# Fitting a helical minibinder to a HicA toxin

A site that mixes exposed backbone, small hydrophobic patches and charges of both signs poses an awkward problem: a binder must cover the nonpolar parts without cutting off polar groups from water and leaving them unpaired. The target here, a bacterial addiction module toxin of the HicA family, spreads such a site across strands, loops and a helix.

Target sequence: MKMISGKALCKILERNGWKLKRITGSHHIYTKEGVDAILCVPVYSNRDLPKGTLKSIMKDAELTEKDLEQ

The starting design is an 82-residue minibinder: NILKKVKKAKKLALKKDYSKALEILDKLAKNSDDDIPDLFHLAMKYYSRGQYGKKSDFYYRKAEKAILKVVAALAKKNGLNY

In silico complex, binder last:
Amino acid sequence: MKMISGKALCKILERNGWKLKRITGSHHIYTKEGVDAILCVPVYSNRDLPKGTLKSIMKDAELTEKDLEQ
Amino acid sequence: NILKKVKKAKKLALKKDYSKALEILDKLAKNSDDDIPDLFHLAMKYYSRGQYGKKSDFYYRKAEKAILKVVAALAKKNGLNY
């Protein structure tokens, strides 16, 4: 699985219709109209996300590994 | 002073002040090379769901449990027995 930073994931989420709701400390909070899920993306400069965190956010956002390539 | 901060975060979480507890823990977890950032992420995720989503009471209870796990992990890493 390709690893990415929280910063990169935020850009991918925005292209997939997620909107930034708030930044709380290190975490960027995303919502999407008509979707109950709340996404919480840690942004630590350009560091790659921990693997478990990336998988959790992808599951909640219904993203595949193919979506990360863009 | 990590010891003071960890004790303070635990006290705040037990008093239901999750916002301030998470603020302290964020600073302590952010540069760790272990599983503490993943534990902190779960705490923040549940807290955010309690704030902006449905089933706030349910998610705040999950957030409290996750915060206490972060506290325990930080205490153990720094030689404290919590």

All structures and binding outcomes here are computational predictions, with no laboratory measurement behind them. In each round, a script edits the incumbent, the best design so far, and the variant is compared with it. Target residues are labelled as such, and all others belong to the binder.

## Helix 3 and the surrounding scaffold

Round 1 makes p.His41Val in helix 3. The histidine hydrogen-bonds to target His27 and the backbone of target Cys40, while resting against target Cys40, Thr53 and Ile57. The modelled interface deteriorates. The variant cannot be placed reliably on the target, perhaps because a short, β-branched valine neither fills the space nor supplies hydrogen bonds.

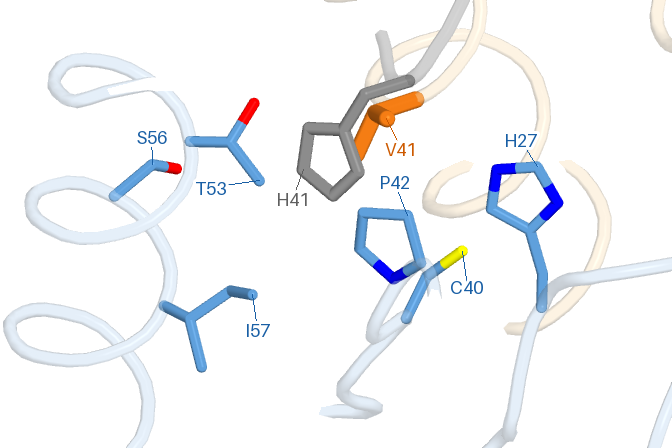
The p.His41Val edit, with the old side chain gray, the new one orange, and target His27, Cys40, Thr53 and Ile57 among the residues in blue. In every panel, a dashed line is a polar contact in that particular model; the description keeps to bonds found in a majority of the models.

Round 2 tries p.Lys4Ala in helix 1, where the lysine has no lasting contact with the target. Predicted binding is essentially unchanged. Alanine makes no steady contact either, and the incumbent stays, as it does after any tie.

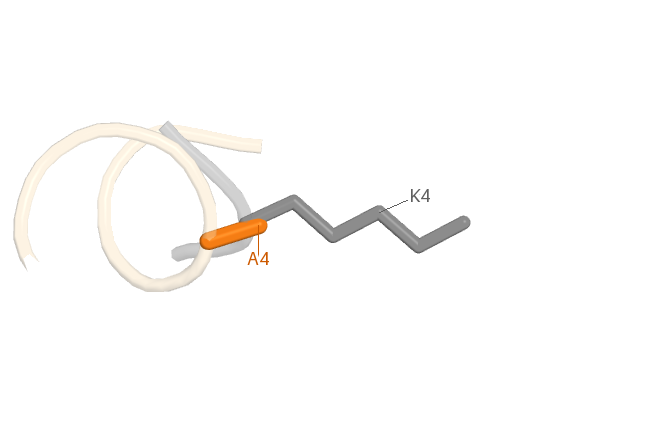
The p.Lys4Ala edit, with no target residue close enough to draw.

Round 3 brings p.Phe40Trp/p.Lys54His. Phe40, in helix 3, leans on target His27, and the loop residue Lys54 forms a salt bridge with target Asp36. The predicted effect is strongly negative. No dependable binding geometry emerges; the larger ring, the loss of a reliable positive charge, or both could be responsible.

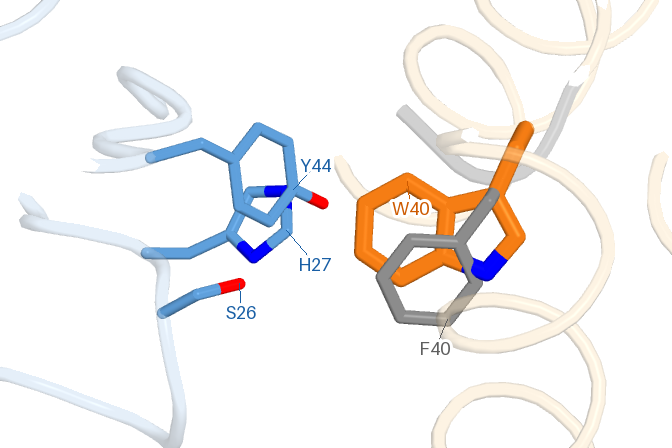
The p.Phe40Trp edit beside target Ser26, His27 and Tyr44.

In round 4, p.Phe40Leu alone replaces the ring against target His27. The modelled interface holds level. Leucine keeps that contact, suggesting that the position does not require an aromatic side chain.

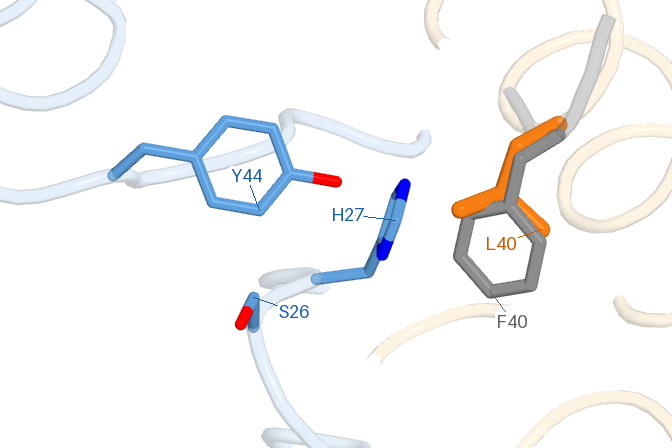
The p.Phe40Leu edit beside target Ser26, His27 and Tyr44.

Round 5 combines p.Asn31Pro/p.Met44Ile/p.Gly53Asp. Asn31 in helix 2 grazes target Arg47, Met44 in helix 3 lies across target Thr24, His27 and Cys40, and the loop's Gly53 brushes target Ile38. This variant is expected to be a weaker binder.

Pro31 meets target Tyr44 and Arg47, but Ile44 no longer reaches target Thr24, and Asp53 puts a negative charge near target Asp36. Among other shifts, Arg49 moves its salt bridge from target Asp60 to target Asp36. Charge repulsion may contribute, though no edit is isolated.

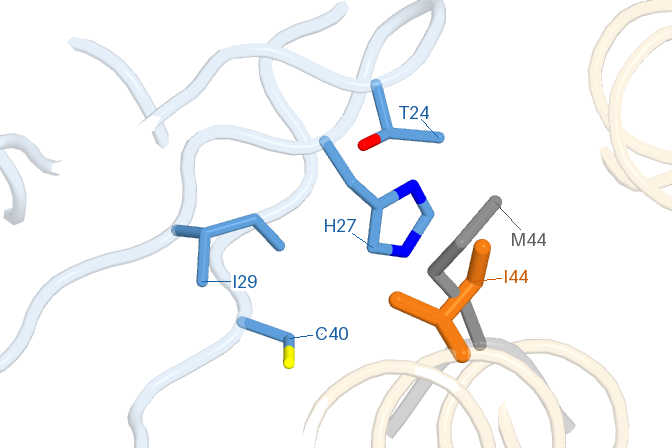
The p.Met44Ile edit among target Thr24, His27, Ile29 and Cys40.

Round 6 tests p.Lys45Asn, replacing a helix 3 lysine that hydrogen-bonds to target Ser56 and pairs with the charge of target Asp60. The edit is predicted to diminish binding. Asparagine bonds to the backbone of target Ile38 instead, apparently poor compensation for lysine's reach and charge.

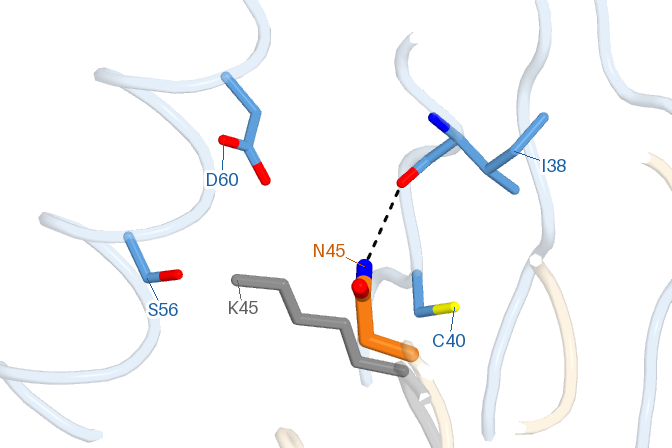
The p.Lys45Asn edit with target Ile38, Cys40, Ser56 and Asp60.

Round 7, p.Phe40Arg/p.Lys54Arg, revisits the ring on target His27 and the salt bridge to target Asp36. The pair is computed to be unfavorable. Arg54 preserves the bridge, while Arg40 hydrogen-bonds to target His27 and Tyr44. Those bonds may not repay the cost of drawing a charged group out of water, although either edit could matter.

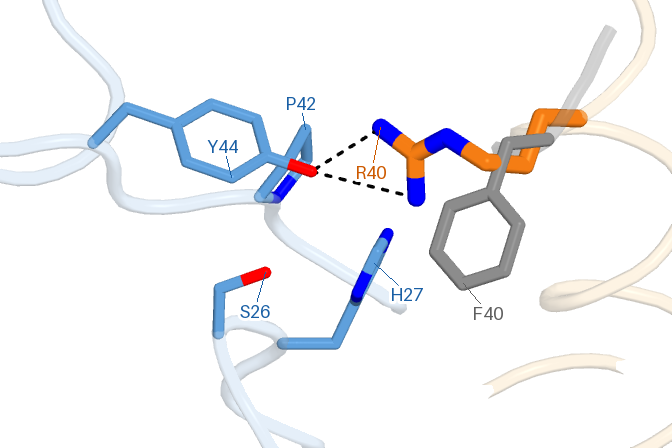
The p.Phe40Arg edit with target Ser26, His27, Pro42 and Tyr44.

## Around the target's Tyr44 to Pro50 stretch

Round 8 introduces p.Lys30Trp/p.Ser32Gln. Lys30 in helix 2 lies against target Tyr44 and hydrogen-bonds through its backbone to target Arg47, which the loop's Ser32 only skims. The predicted effect is neutral. Trp30 spreads over target Pro42, Tyr44, Leu49 and Pro50, but the backbone bond disappears and Gln32 finds no steady partner. Gains and losses may cancel.

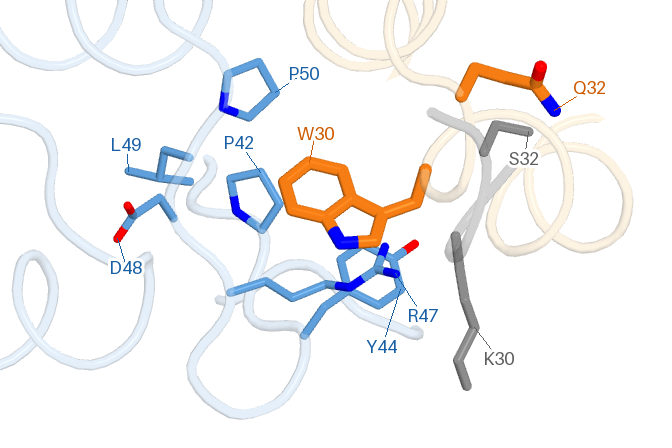
The p.Lys30Trp/p.Ser32Gln edits near target Pro42, Tyr44, Arg47, Leu49 and Pro50.

Round 9 makes p.Glu23Leu/p.Pro37Leu. Glu23 in helix 2 has no steady target contact, and Pro37 in helix 3 just reaches target Pro50. The modelled interface improves greatly, and this variant becomes the incumbent.

Leu37 nestles against target Tyr44, Arg47 and Pro50, while Leu23 grazes target Gly25. Neighbors join in: the Ser32 backbone bonds to target Arg47, and Asp34 forms a salt bridge with that arginine while touching target Pro50. Replacing proline may let the start of helix 3 settle against this loop, but the credit belongs to the pair of edits.

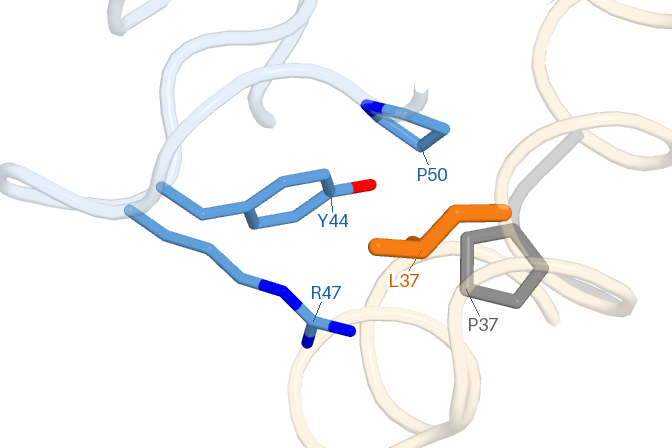
The p.Pro37Leu edit with target Tyr44, Arg47 and Pro50.

Round 10 applies p.Asp34Tyr/p.Phe40Trp, changing the aspartate paired with target Arg47 and the ring beside target His27. A much weaker binder is expected. Tyr34 keeps contact with target Pro50 but trades the salt bridge for a bond to the backbone of target Asp48. Trp40 stays on target His27 and bonds to target Tyr44.

Elsewhere, Leu37 leaves target Arg47, His41 loses its bond to target Cys40, and Lys54 parts from target Asp36. The bulkier residues may be nudging the whole helix out of place.

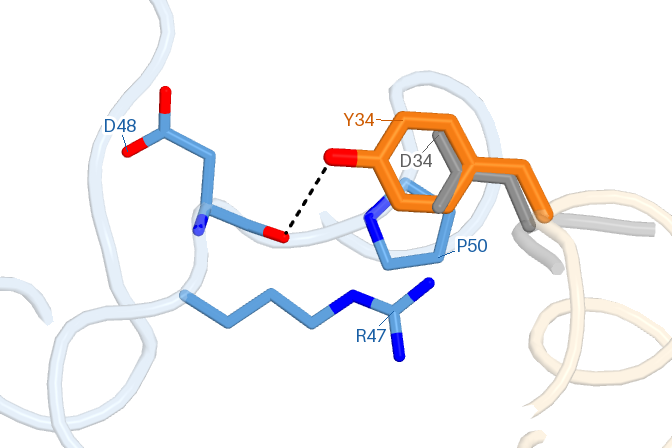
The p.Asp34Tyr edit with target Arg47, Asp48 and Pro50.

## The middle of helix 3 and its flanking contacts

Round 11 tries p.Ser32Thr/p.His41Pro/p.Met44Leu. Ser32 bonds to target Arg47, His41 engages target Cys40, Thr53 and Ile57, and Met44 covers target Thr24, His27 and Cys40. The combination is computed to be highly unfavorable, with no trustworthy placement on the target. Proline is a natural suspect because it lacks the backbone NH needed within a helix, but it is not tested alone.

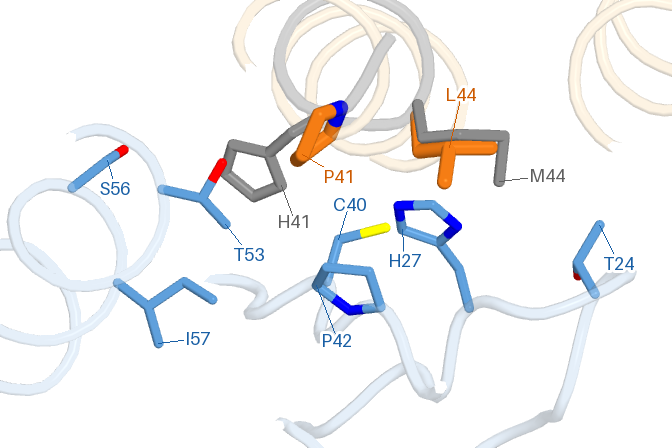
The p.His41Pro/p.Met44Leu edits laid onto the earlier design's pose, near target Thr24, His27, Cys40, Thr53 and Ile57.

Round 12 brings p.Leu22Val/p.Leu37Gln/p.Phe40Gln. Leu22 in helix 2 has no regular target partner, Leu37 meets target Tyr44, Arg47 and Pro50, and Phe40 meets target His27. Predicted binding stays about the same.

Val22 remains uninvolved, Gln37 retains target Tyr44 and Pro50, and Gln40 only brushes target His27. New contacts may compensate: Leu23 reaches target Thr24, Asp26 bonds to target His27, and His41 rests on target Cys40.

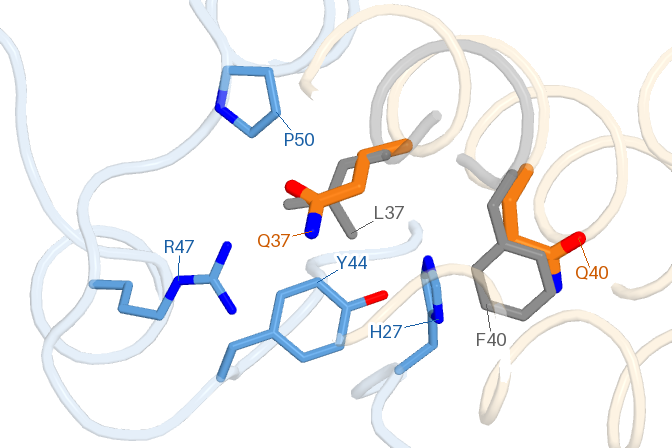
The p.Leu37Gln/p.Phe40Gln edits with target His27, Tyr44, Arg47 and Pro50.

In round 13, p.Met44Gly removes the side chain lying over target Thr24, His27 and Cys40. The edit is predicted to boost binding and is carried forward. Gly44 makes only glancing contact with target His27 and Cys40, His41 settles against target Cys40, and Lys54 loses its bridge to target Asp36.

The contacts alone do not explain the gain. Glycine usually destabilizes a helix, but here it might allow a closer approach to the target's strands.

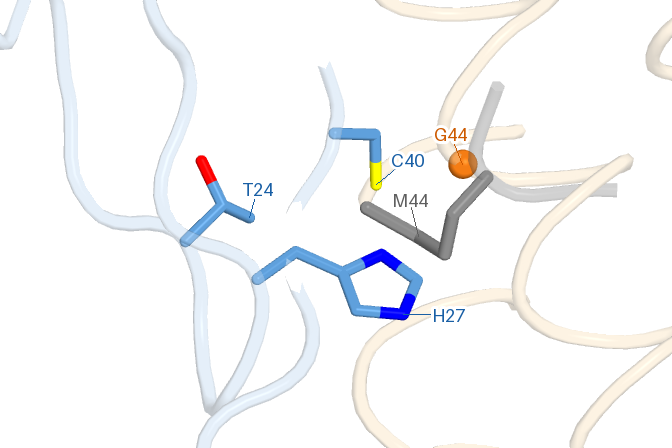
The p.Met44Gly edit opposite target Thr24, His27 and Cys40.

Round 14 isolates p.Leu37Gln, at the leucine touching target Tyr44, Arg47 and Pro50. The computed effect is negligible. Gln37 retains only target Pro50, Ser32 and Asp34 lose their bonds to target Arg47, and Lys54 regains target Asp36. This tolerance hints that round 9's gain does not rest on the Leu37 side chain specifically.

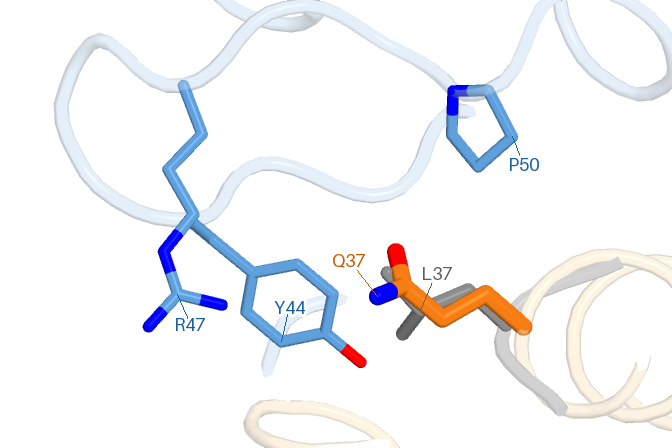
The p.Leu37Gln edit with target Tyr44, Arg47 and Pro50.

Round 15 combines p.Asp26Leu/p.Ser32Glu/p.Asp34Ser. Asp26 in helix 2 sits against target Gly25 and Ser26, bonding to that serine's backbone and side chain and to target Tyr44. Ser32 and Asp34 both hold target Arg47. The modelled interface deteriorates sharply, leaving no clear bound arrangement. Disturbing polar anchors on separate target loops at once is a plausible cause.

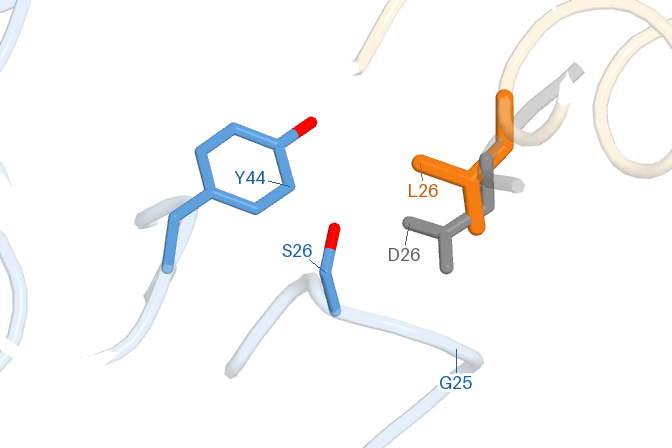
The p.Asp26Leu edit beside target Gly25, Ser26 and Tyr44.

## Between the target's strands and helix

Round 16 makes p.Leu23Asn/p.His41Ile. Leu23 skims target Thr24 and Gly25, while His41 bonds to the backbone of target Cys40 and fits against target Cys40, Thr53 and Ile57. The predicted effect is severely negative, and the binder's position becomes uncertain. Isoleucine is β-branched like the valine of round 1, so that shape may suit position 41 poorly, though Asn23 could contribute.

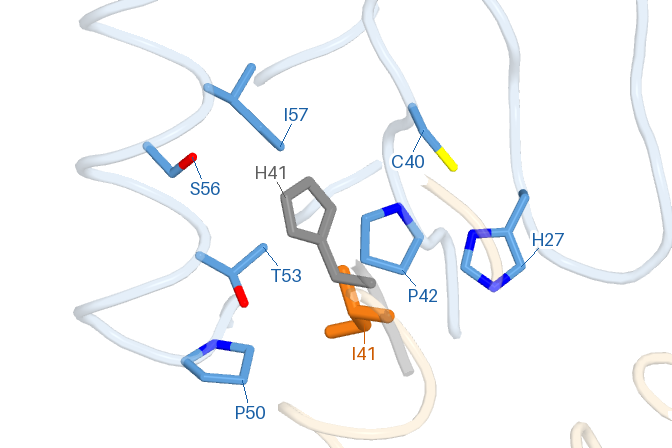
The p.His41Ile edit among target Cys40, Pro42, Thr53, Ser56 and Ile57.

Round 17 tests p.Asp34Glu/p.His41Phe/p.Lys45Glu, changing the same histidine along with the residues that form salt bridges to target Arg47 and Asp60. The variant is expected to be a far weaker binder, and its contacts cannot be read reliably. Glu45 would put a negative charge near target Asp60, a likely liability given round 6, but the edits cannot be separated here.

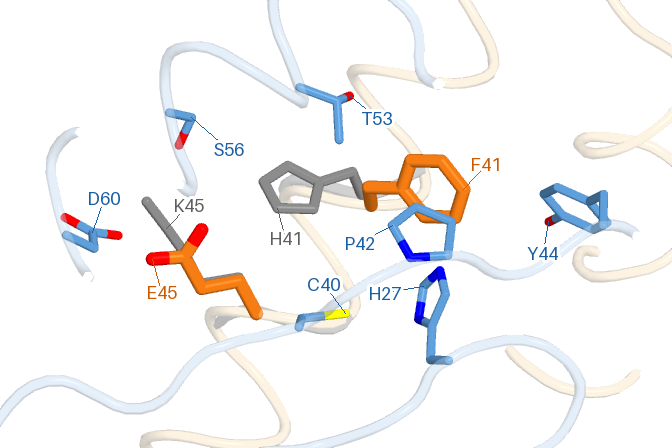
The p.His41Phe/p.Lys45Glu edits laid onto the earlier design's pose, near target Cys40, Pro42, Thr53, Ser56 and Asp60.

Round 18 applies p.Val6Ile/p.His41Phe/p.Ser48Ala. Val6 in helix 1 lacks steady target contact, His41 sits among target Cys40, Thr53 and Ile57, and Ser48 in helix 3 touches target Ile29. The set is computed to be favorable and enters the incumbent.

Phe41 gives up the hydrogen bond but keeps histidine's packing partners and adds target Pro42 and Ser56. Ala48 stays on target Ile29, and Ile6 remains out of contact. Asp38 also gains contact with target Pro50, and Lys54 again pairs with target Asp36. A flat ring seems to suit position 41, which would point to the other edits in round 17. Still, Ile6 and the helix-friendly Ala48 may share the credit.

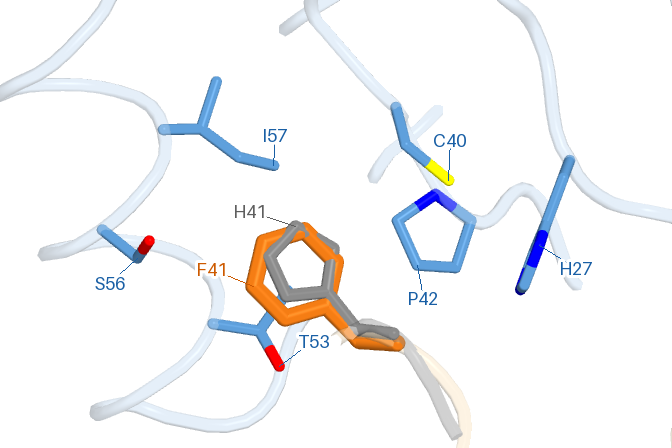
The p.His41Phe edit among target Cys40, Pro42, Thr53, Ser56 and Ile57.

## The rim at target Lys21 and Ile29

Round 19 tries p.Tyr52Phe/p.Ser56Pro. Tyr52 in helix 3 lies against target Lys21 and Ile29, while the binder's own Ser56, in helix 4, has no stable target contact. The modelled interface is about as good as before, so the incumbent stays. Phe52 keeps both partners and adds target Arg22, to which Gln51 now bonds, and Pro56 remains uninvolved. The tyrosine hydroxyl appears dispensable.

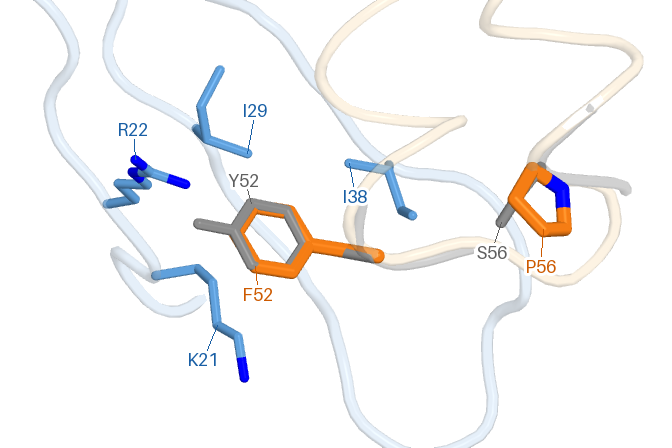
The p.Tyr52Phe/p.Ser56Pro edits with target Lys21, Arg22, Ile29 and Ile38.

## What this target wants from a binder

The best design overall comes from round 18 and carries p.Val6Ile/p.Glu23Leu/p.Pro37Leu/p.His41Phe/p.Met44Gly/p.Ser48Ala. Its interface is predicted with confidence, and it is expected to be a far stronger binder than the starting design.

Final sequence: NILKKIKKAKKLALKKDYSKALLILDKLAKNSDDDILDLFFLAGKYYARGQYGKKSDFYYRKAEKAILKVVAALAKKNGLNY

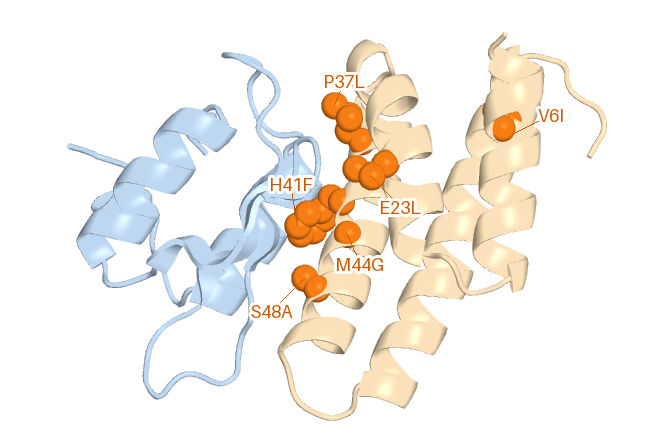
The final complex, with the target pale blue, the binder pale orange, and side chains that differ from the start as orange spheres.

The predictions favor an interface carried by helix 3, with a nonpolar center. Position 41 suits a flat ring against target Cys40, Thr53 and Ile57, and position 44 does better with glycine than methionine. Leu37 covers the target's Tyr44 to Pro50 stretch, though glutamine also serves. Position 40 accepts phenylalanine, leucine or, alongside other edits, glutamine. A small residue at 48 and an aromatic one at 52 cover target Ile29.

Around that center, the predictions favor matched polar partners: Asp26 for target Ser26, Asp34 and the backbone at 30 and 32 for target Arg47, Asp38 for target Thr53, and Lys45 and Arg49 for target Asp60. The bridge from Lys54 to target Asp36 seems less essential.

They argue against valine at 41 and against trading Lys45 for a short neutral residue. With less certainty, since the edits come in groups, they also disfavor isoleucine or proline at 41, tryptophan or arginine at 40, acids at 45 or 53, and removal of the aspartates at 26 and 34.